Biochemist: The target is the bacterial divalent-cation tolerance protein CutA: MDTQALQVFVTFPTRESAESVAEGLVANHLAACAQILGPIKSVYRWQGQVESASEWLCLIKTSQKAFQDLANFVKSRHPYEVPEIIAVPICDGIPAYLNWLFESLRI

The starting nanobody, numbered sequentially along its chain, is: QVQLQESGGGLVQPGGSLRLSCAASGRTSSNYAMSWFRQAPGKEREFVATAFMKNGGTFYADSVQGRFTVSRDNAKNTVYLQMNSLKPEDTAVYYCAILKGHHGDYGRDYWGQGTQVTVSS

Predicted complex (target, then binder):
Amino acid sequence: MDTQALQVFVTFPTRESAESVAEGLVANHLAACAQILGPIKSVYRWQGQVESASEWLCLIKTSQKAFQDLANFVKSRHPYEVPEIIAVPICDGIPAYLNWLFESLRI
Amino acid sequence: QVQLQESGGGLVQPGGSLRLSCAASGRTSSNYAMSWFRQAPGKEREFVATAFMKNGGTFYADSVQGRFTVSRDNAKNTVYLQMNSLKPEDTAVYYCAILKGHHGDYGRDYWGQGTQVTVSS
Repeated sequence: MDTQALQVFVTFPTRESAESVAEGLVANHLAACAQILGPIKSVYRWQGQVESASEWLCLIKTSQKAFQDLANFVKSRHPYEVPEIIAVPICDGIPAYLNWLFESLRI
Repeated sequence: QVQLQESGGGLVQPGGSLRLSCAASGRTSSNYAMSWFRQAPGKEREFVATAFMKNGGTFYADSVQGRFTVSRDNAKNTVYLQMNSLKPEDTAVYYCAILKGHHGDYGRDYWGQGTQVTVSS
């Protein structure tokens, strides 16, 4: 592996925005795939109070090399002014899957 | 602080059209999205459409795709919702919102007071 594979997490306020961004990421070769889960219940602290909301979670397979372009694409099309866009390294995986992941990011 | 003011609601016959406006006043960034939601009596608030103020992108709920169009006027910090081919099921209070995100201390979502749209013969 010449580059680090990443699992990226992005949350959205609506199913429609999650679907639109996920499709755009794959179509533009910024992600190998994107999976949409929802609705999820998000629980967080805001101004001293614990609040909750329904959201949609997008699980995105990409690479460290693509991450900045991915983040920029998501930010430009995300309903939130400050979206959650965070990544963890994919430390291991089945070789055939990882090869496919990286091939999907090449034009 | 941001204040949102909707206008343009009213009574219209099925098949008719209405245009809603949402004006933002107060301190706004140049890079934000305005979203339309609606709520019918006894139902949960549901998404209608989003317009991105800087890049012009849009999203629509499936139920309004092809019938509703959002547009923006950045100079006035205003978004418009053009509603065509209106149906009785479009009857609701329509709200505009600027969503801040629920993670971190970035400020609270801003909502307008709503404007009533009634579609009946």

Structural biologist: Every structure and every effect on binding here is a computational prediction, not a measurement.

Biochemist: What does the first swap, p.Arg108Tyr in the nanobody's CDR3, do?

Structural biologist: The starting design has no reliable placement on CutA, so Arg108's partners are unknown. The swap is predicted to be damaging. The variant's placement is also uncertain, leaving the cause open.

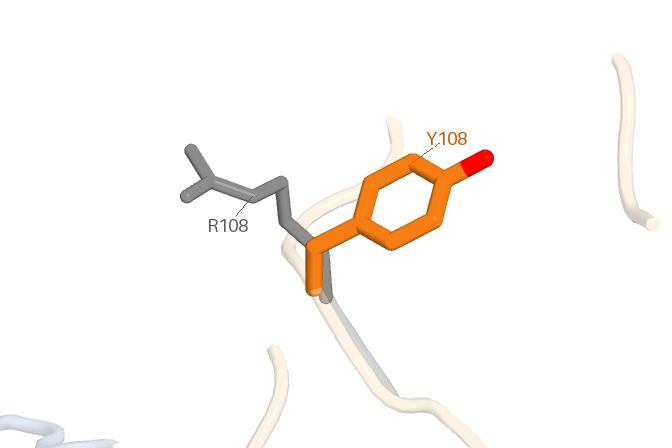
The p.Arg108Tyr site, with the old binder overlaid on the new pose, shows the old side chain in gray and the new in orange, with no target residue (otherwise blue) near enough to draw. Only one of the repeated predictions is pictured each time, with dashes for its possible hydrogen bonds; the discussion ignores those that don't recur across predictions.

Biochemist: And p.Gly101Pro, in the same loop?

Structural biologist: Gly101 has no assignable contacts either. Predicted affinity is lower. Proline restricts the backbone, but without a dependable pose that explanation is a guess.

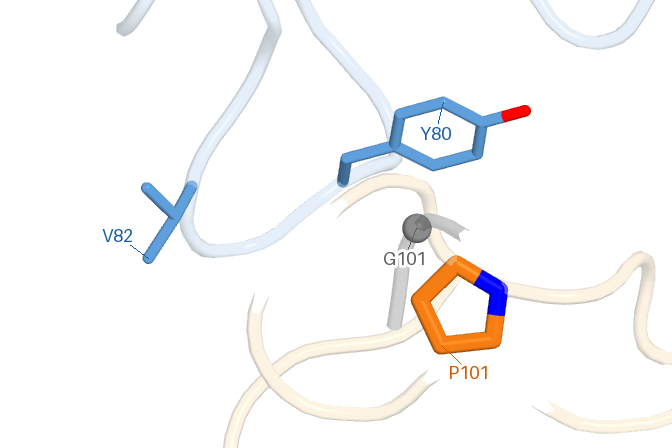
The p.Gly101Pro swap is shown with target Tyr80 and Val82.

Biochemist: What about p.Asn55Gln in CDR2?

Structural biologist: Asn55's partners are unclear. The longer amide is predicted to be tolerated, with binding about unchanged. Docking remains unresolved, and the starting design stays the current lead.

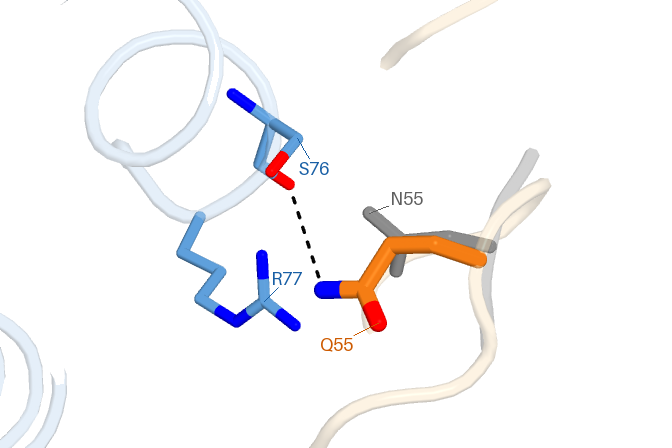
Target Ser76 and Arg77 appear beside p.Asn55Gln.

Biochemist: How does p.Leu99Glu in CDR3 fare?

Structural biologist: Leu99 cannot be placed against the target, and the variant is a poorer predicted binder. It trades a hydrophobic group for a charge, but no trustworthy pose shows whether that is why.

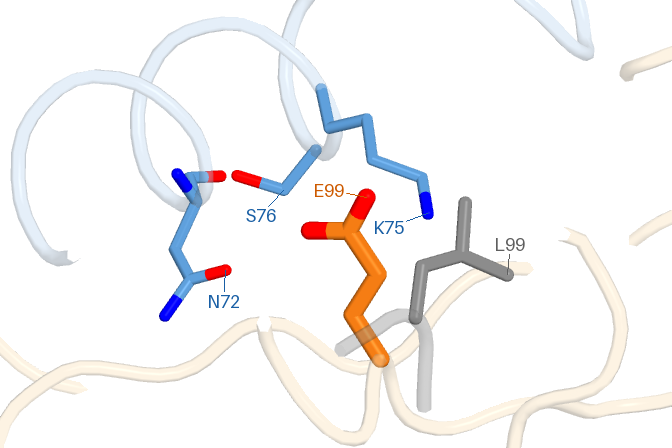
The p.Leu99Glu site, with the old binder overlaid on the new pose, appears with target Asn72, Lys75 and Ser76.

Biochemist: And p.Gly101His?

Structural biologist: Gly101's contacts are still unknown, and histidine is predicted to diminish binding. The complex stays ill defined. Given the proline result, perhaps the loop needs glycine's small size or flexibility.

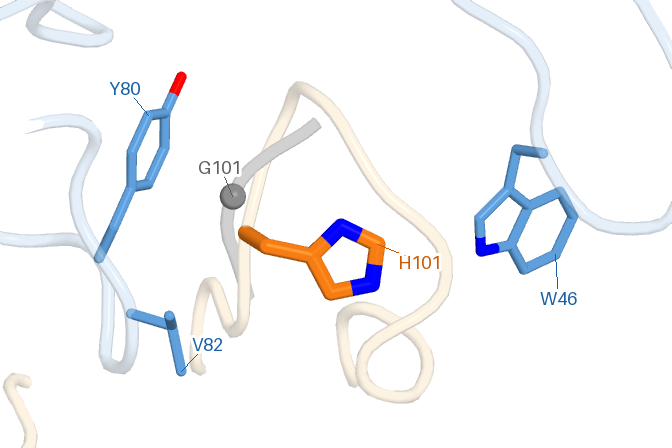
The p.Gly101His swap is drawn with target Trp46, Tyr80 and Val82.

Biochemist: What happens with p.Gly57Tyr in CDR2?

Structural biologist: Gly57 has no known partner. This swap is predicted to boost binding and gives the current lead. A credible pose emerges, with Tyr57 hydrogen bonding to target Ser20 and resting against Arg77. Its hydroxyl and ring may anchor CDR2 across these two helical positions.

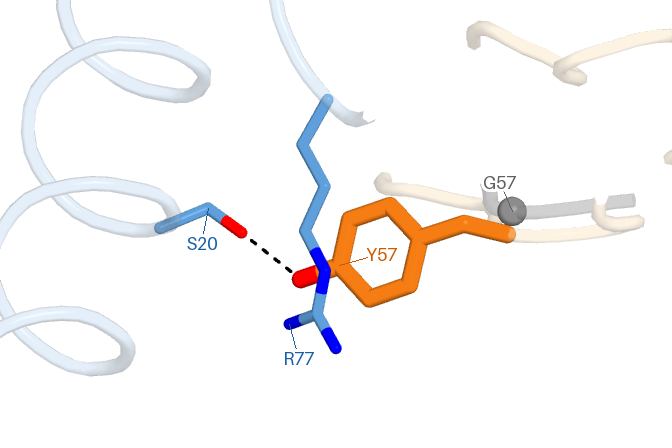
Target Ser20 and Arg77 are shown around p.Gly57Tyr.

Biochemist: On that background, what does p.Leu99Tyr do?

Structural biologist: Leu99 lies against target Pro13 and Tyr80, and its backbone hydrogen bonds to that of Glu81. The variant is predicted to bind worse. Its placement becomes uncertain, possibly because the ring fits poorly where leucine sat.

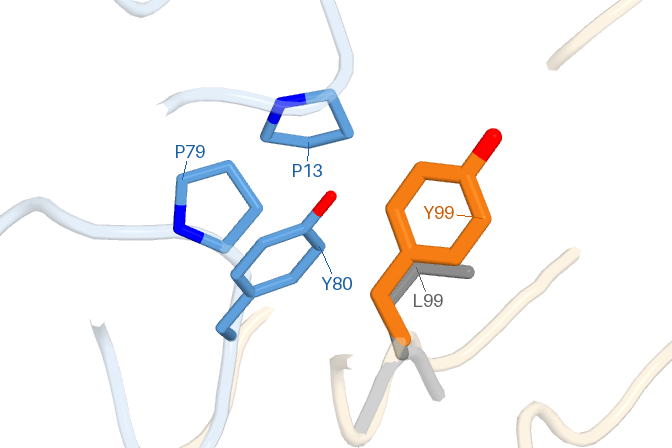
The p.Leu99Tyr swap appears with target Pro13, Pro79 and Tyr80.

Biochemist: And p.Leu99Pro?

Structural biologist: The same packing and backbone bond are at stake. Predicted affinity is far lower, and no dependable pose remains. Proline lacks an amide hydrogen and constrains the chain, so it probably disrupts the pairing with target Glu81.

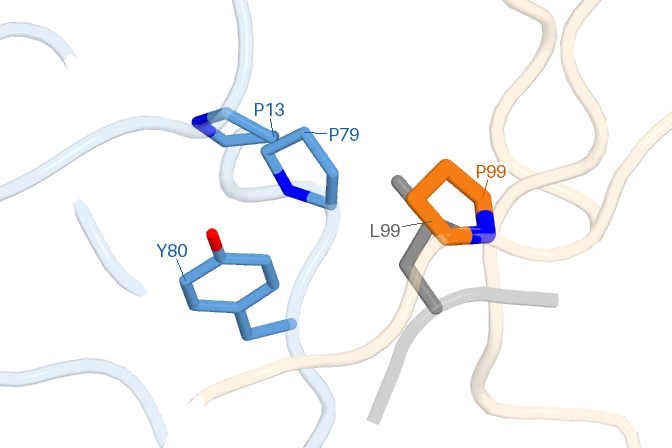
Target Pro13, Pro79 and Tyr80 are drawn around p.Leu99Pro.

Biochemist: What about p.Phe52Tyr in CDR2?

Structural biologist: Phe52 contacts target Ser76, Arg77 and His78. The swap is predicted to be severely damaging. The nanobody loses its defined placement, which suggests there is no room or partner for the added hydroxyl.

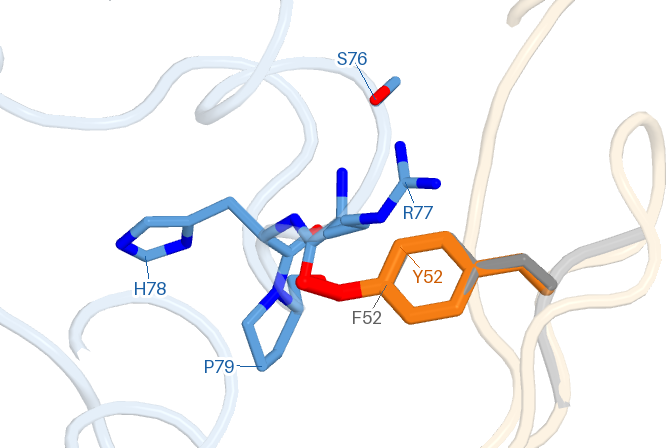
The p.Phe52Tyr swap is shown with target Ser76, Arg77, His78 and Pro79.

Biochemist: How does the round with p.Asn55Asp go?

Structural biologist: Asn55 now hydrogen bonds to the backbone of target Ser76. Aspartate is predicted to be advantageous and joins Tyr57 in the current lead. It forms a salt bridge with target Arg77, so charge pairing is the likely benefit. The nanobody's Lys100 also gains a backbone hydrogen bond with target Val82.

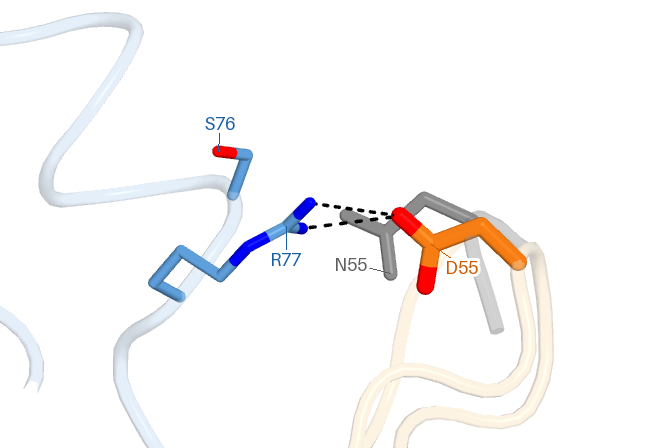
Target Ser76 and Arg77 accompany p.Asn55Asp.

Biochemist: And p.Asp55Ile?

Structural biologist: Asp55 holds that bridge to Arg77, and isoleucine makes a poorer predicted binder. It touches target Ser76 instead. Nanobody His103 gains a hydrogen bond to target Thr11, apparently too little to offset the lost charge pair.

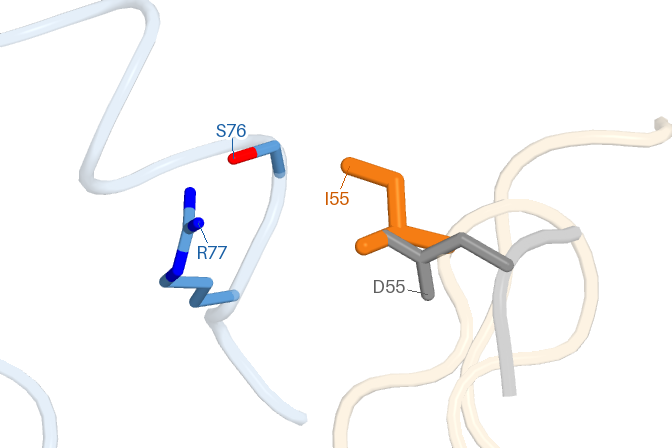
The p.Asp55Ile swap is drawn beside target Ser76 and Arg77.

Biochemist: What does p.His103Val do in CDR3?

Structural biologist: His103 rests against target Glu84. Predicted affinity is about the same, so the current lead stands. Val103 touches target Val82, while nanobody Tyr106 loses its contact there, perhaps an even exchange.

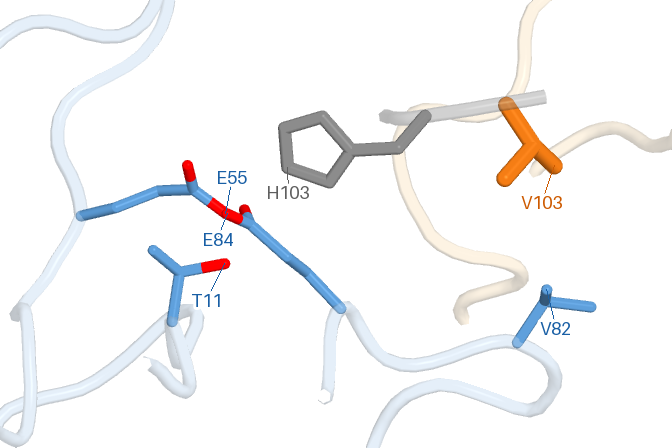
Target Thr11, Glu55, Val82 and Glu84 appear with p.His103Val.

Biochemist: What about p.Leu99Ile?

Structural biologist: Leu99 meets target Pro13 and Tyr80 and pairs with Glu81's backbone. Its isomer is predicted to diminish binding. The packing survives, but that backbone bond goes, as do hydrogen bonds from nanobody Lys100 to target Val82 and from nanobody His102 to target Tyr80. Branching near the backbone may shift the loop, whose His103 and Tyr106 now touch target Tyr80 and Glu81, respectively.

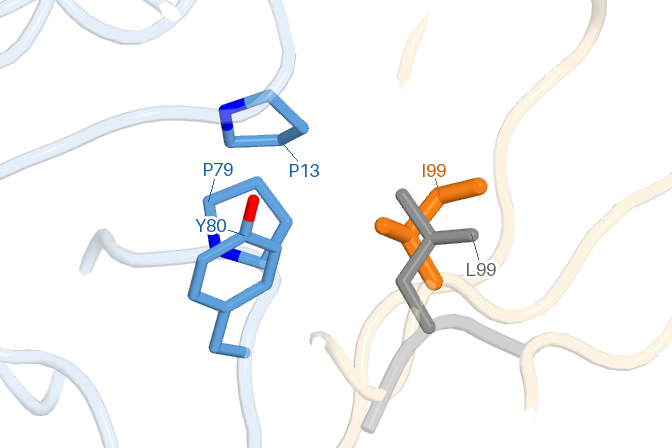
The p.Leu99Ile swap is shown with target Pro13, Pro79 and Tyr80.

Biochemist: And p.His102Asp, further along CDR3?

Structural biologist: His102 hydrogen bonds to target Tyr44 and Tyr80 and nestles among them, Ala53 and Glu55. The variant is predicted to bind worse. Asp102 keeps only packing against Tyr44; it is probably too small to span the tyrosines, and Glu55 may repel it.

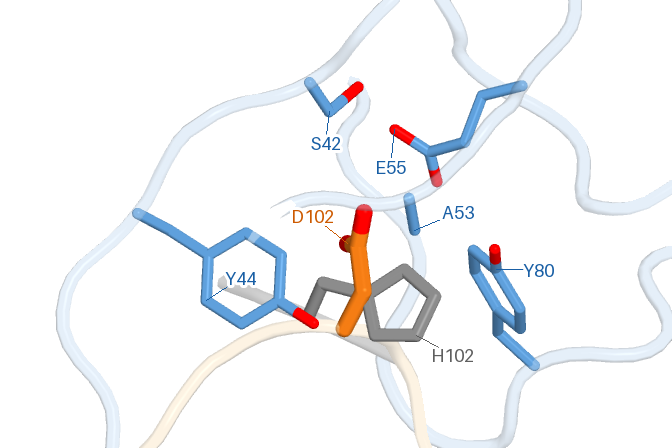
Target Tyr44, Ala53, Glu55 and Tyr80 are drawn around p.His102Asp.

Biochemist: How does p.Tyr106Val in that loop fare?

Structural biologist: Tyr106 leans on target Val82. Valine is predicted to be tolerated, with no clear gain, and is not carried forward. It keeps the contact, suggesting the ring is dispensable.

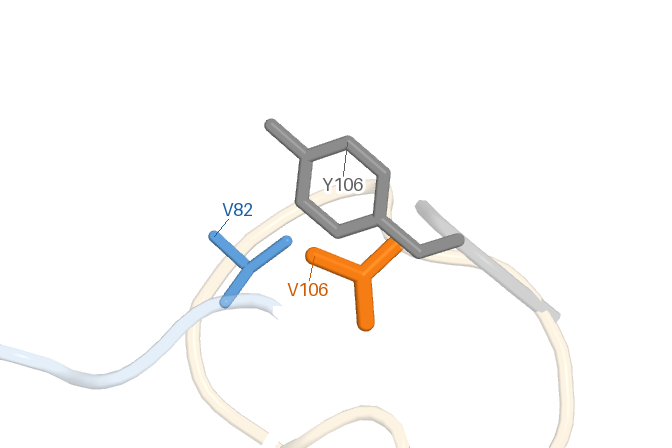
The p.Tyr106Val swap appears beside target Val82.

Biochemist: What happens with p.Asp55Lys?

Structural biologist: Asp55 pairs with target Arg77, and reversing the charge lowers predicted affinity. Lys55 touches target Ser76, while nanobody Tyr57 moves its hydrogen bond from target Ser20 to Arg77. As with isoleucine, losing the salt bridge is the likely cost.

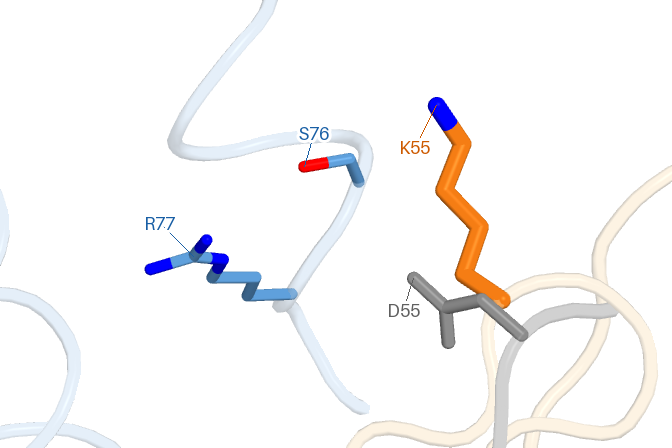
Target Ser76 and Arg77 are shown with p.Asp55Lys.

Biochemist: And p.Phe52Leu?

Structural biologist: Phe52 spans target Ser76, Arg77 and His78. Leucine is predicted to be damaging. It reaches only Arg77, and nanobody Asp55 loses its salt bridge, so the ring may both cover this surface and position CDR2.

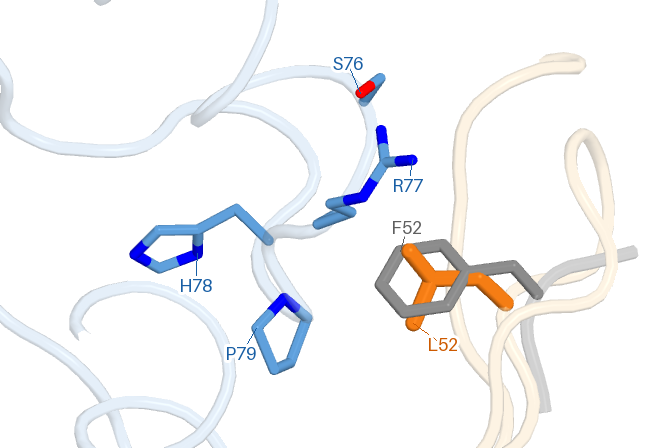
The p.Phe52Leu swap is drawn with target Ser76, Arg77, His78 and Pro79.

Biochemist: What about p.Phe59Leu, also in CDR2?

Structural biologist: Phe59 lies against Ser17 and Ser20 on a target helix. The variant is predicted to bind far better and becomes the current lead. Leu59 touches only Ser17. A smaller side chain may ease crowding, but the contacts alone do not explain so large a gain.

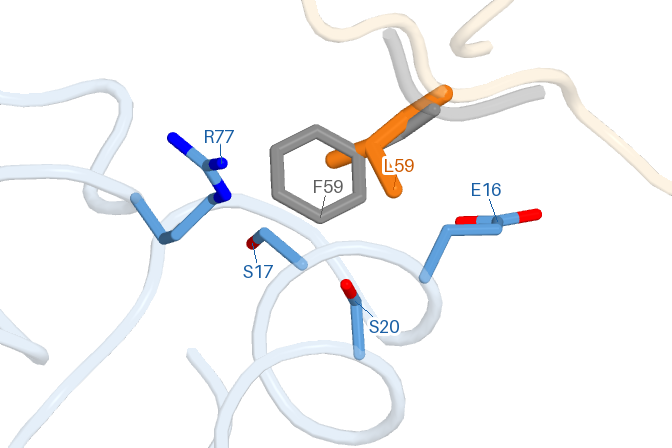
Target Glu16, Ser17, Ser20 and Arg77 appear around p.Phe59Leu.

Biochemist: And p.Leu59Gln?

Structural biologist: Leu59 sits against target Ser17, and with glutamine predicted affinity is lower. Gln59 keeps that contact and adds a hydrogen bond to the backbone of target Arg77, which may not repay the cost of stripping water from the amide.

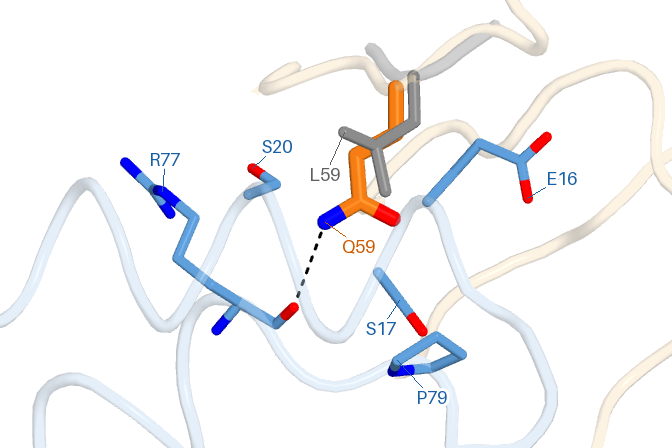
The p.Leu59Gln swap is shown with target Glu16, Ser17, Ser20, Arg77 and Pro79.

Biochemist: Which design comes out best overall?

Structural biologist: The one carrying p.Gly57Tyr, p.Asn55Asp and p.Phe59Leu. It has a confidently modelled interface and is predicted to bind far better than the start: QVQLQESGGGLVQPGGSLRLSCAASGRTSSNYAMSWFRQAPGKEREFVATAFMKDGYTLYADSVQGRFTVSRDNAKNTVYLQMNSLKPEDTAVYYCAILKGHHGDYGRDYWGQGTQVTVSS

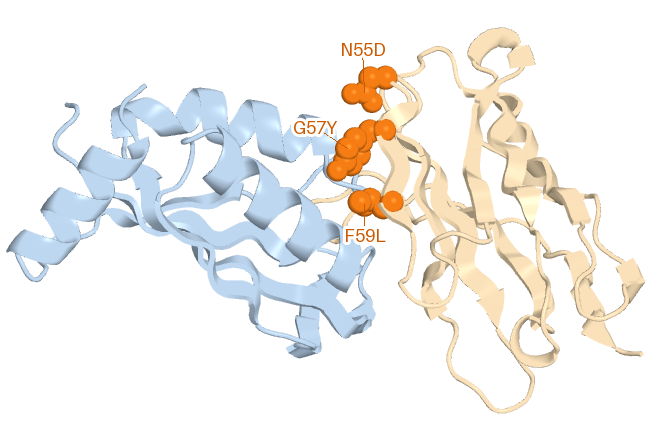
The whole final complex shows the target in pale blue and the binder in pale orange, with side chains that differ from the start as orange spheres.

Biochemist: So what does CutA want from a binder?

Structural biologist: In CDR2, the predictions favor surrounding target Arg77 with phenylalanine at 52, a negative charge at 55 and a tyrosine at 57 that also reaches target Ser20. At 59, a medium aliphatic side chain is preferred to a ring or an amide.

In CDR3, they favor Leu99 against target Pro13 and Tyr80, backbone pairing with target Glu81 and Val82, and His102 linking target Tyr44 and Tyr80. Positions 103 and 106 each accept valine. Charges match elsewhere too: nanobody Arg27 and Lys100 pair with target Glu81, nanobody Arg108 with target Glu51, and framework Asp62 with target Arg15. Framework Phe37 and Phe47 cover target Thr14, though no round isolates these pairs or framework contacts.

The predictions argue against hydroxylating or shrinking the nanobody's Phe52, removing the acid at 55, putting aspartate at 102, or replacing Leu99, even with isoleucine. They also favor keeping Gly101 and Arg108, although that evidence comes from designs with uncertain poses.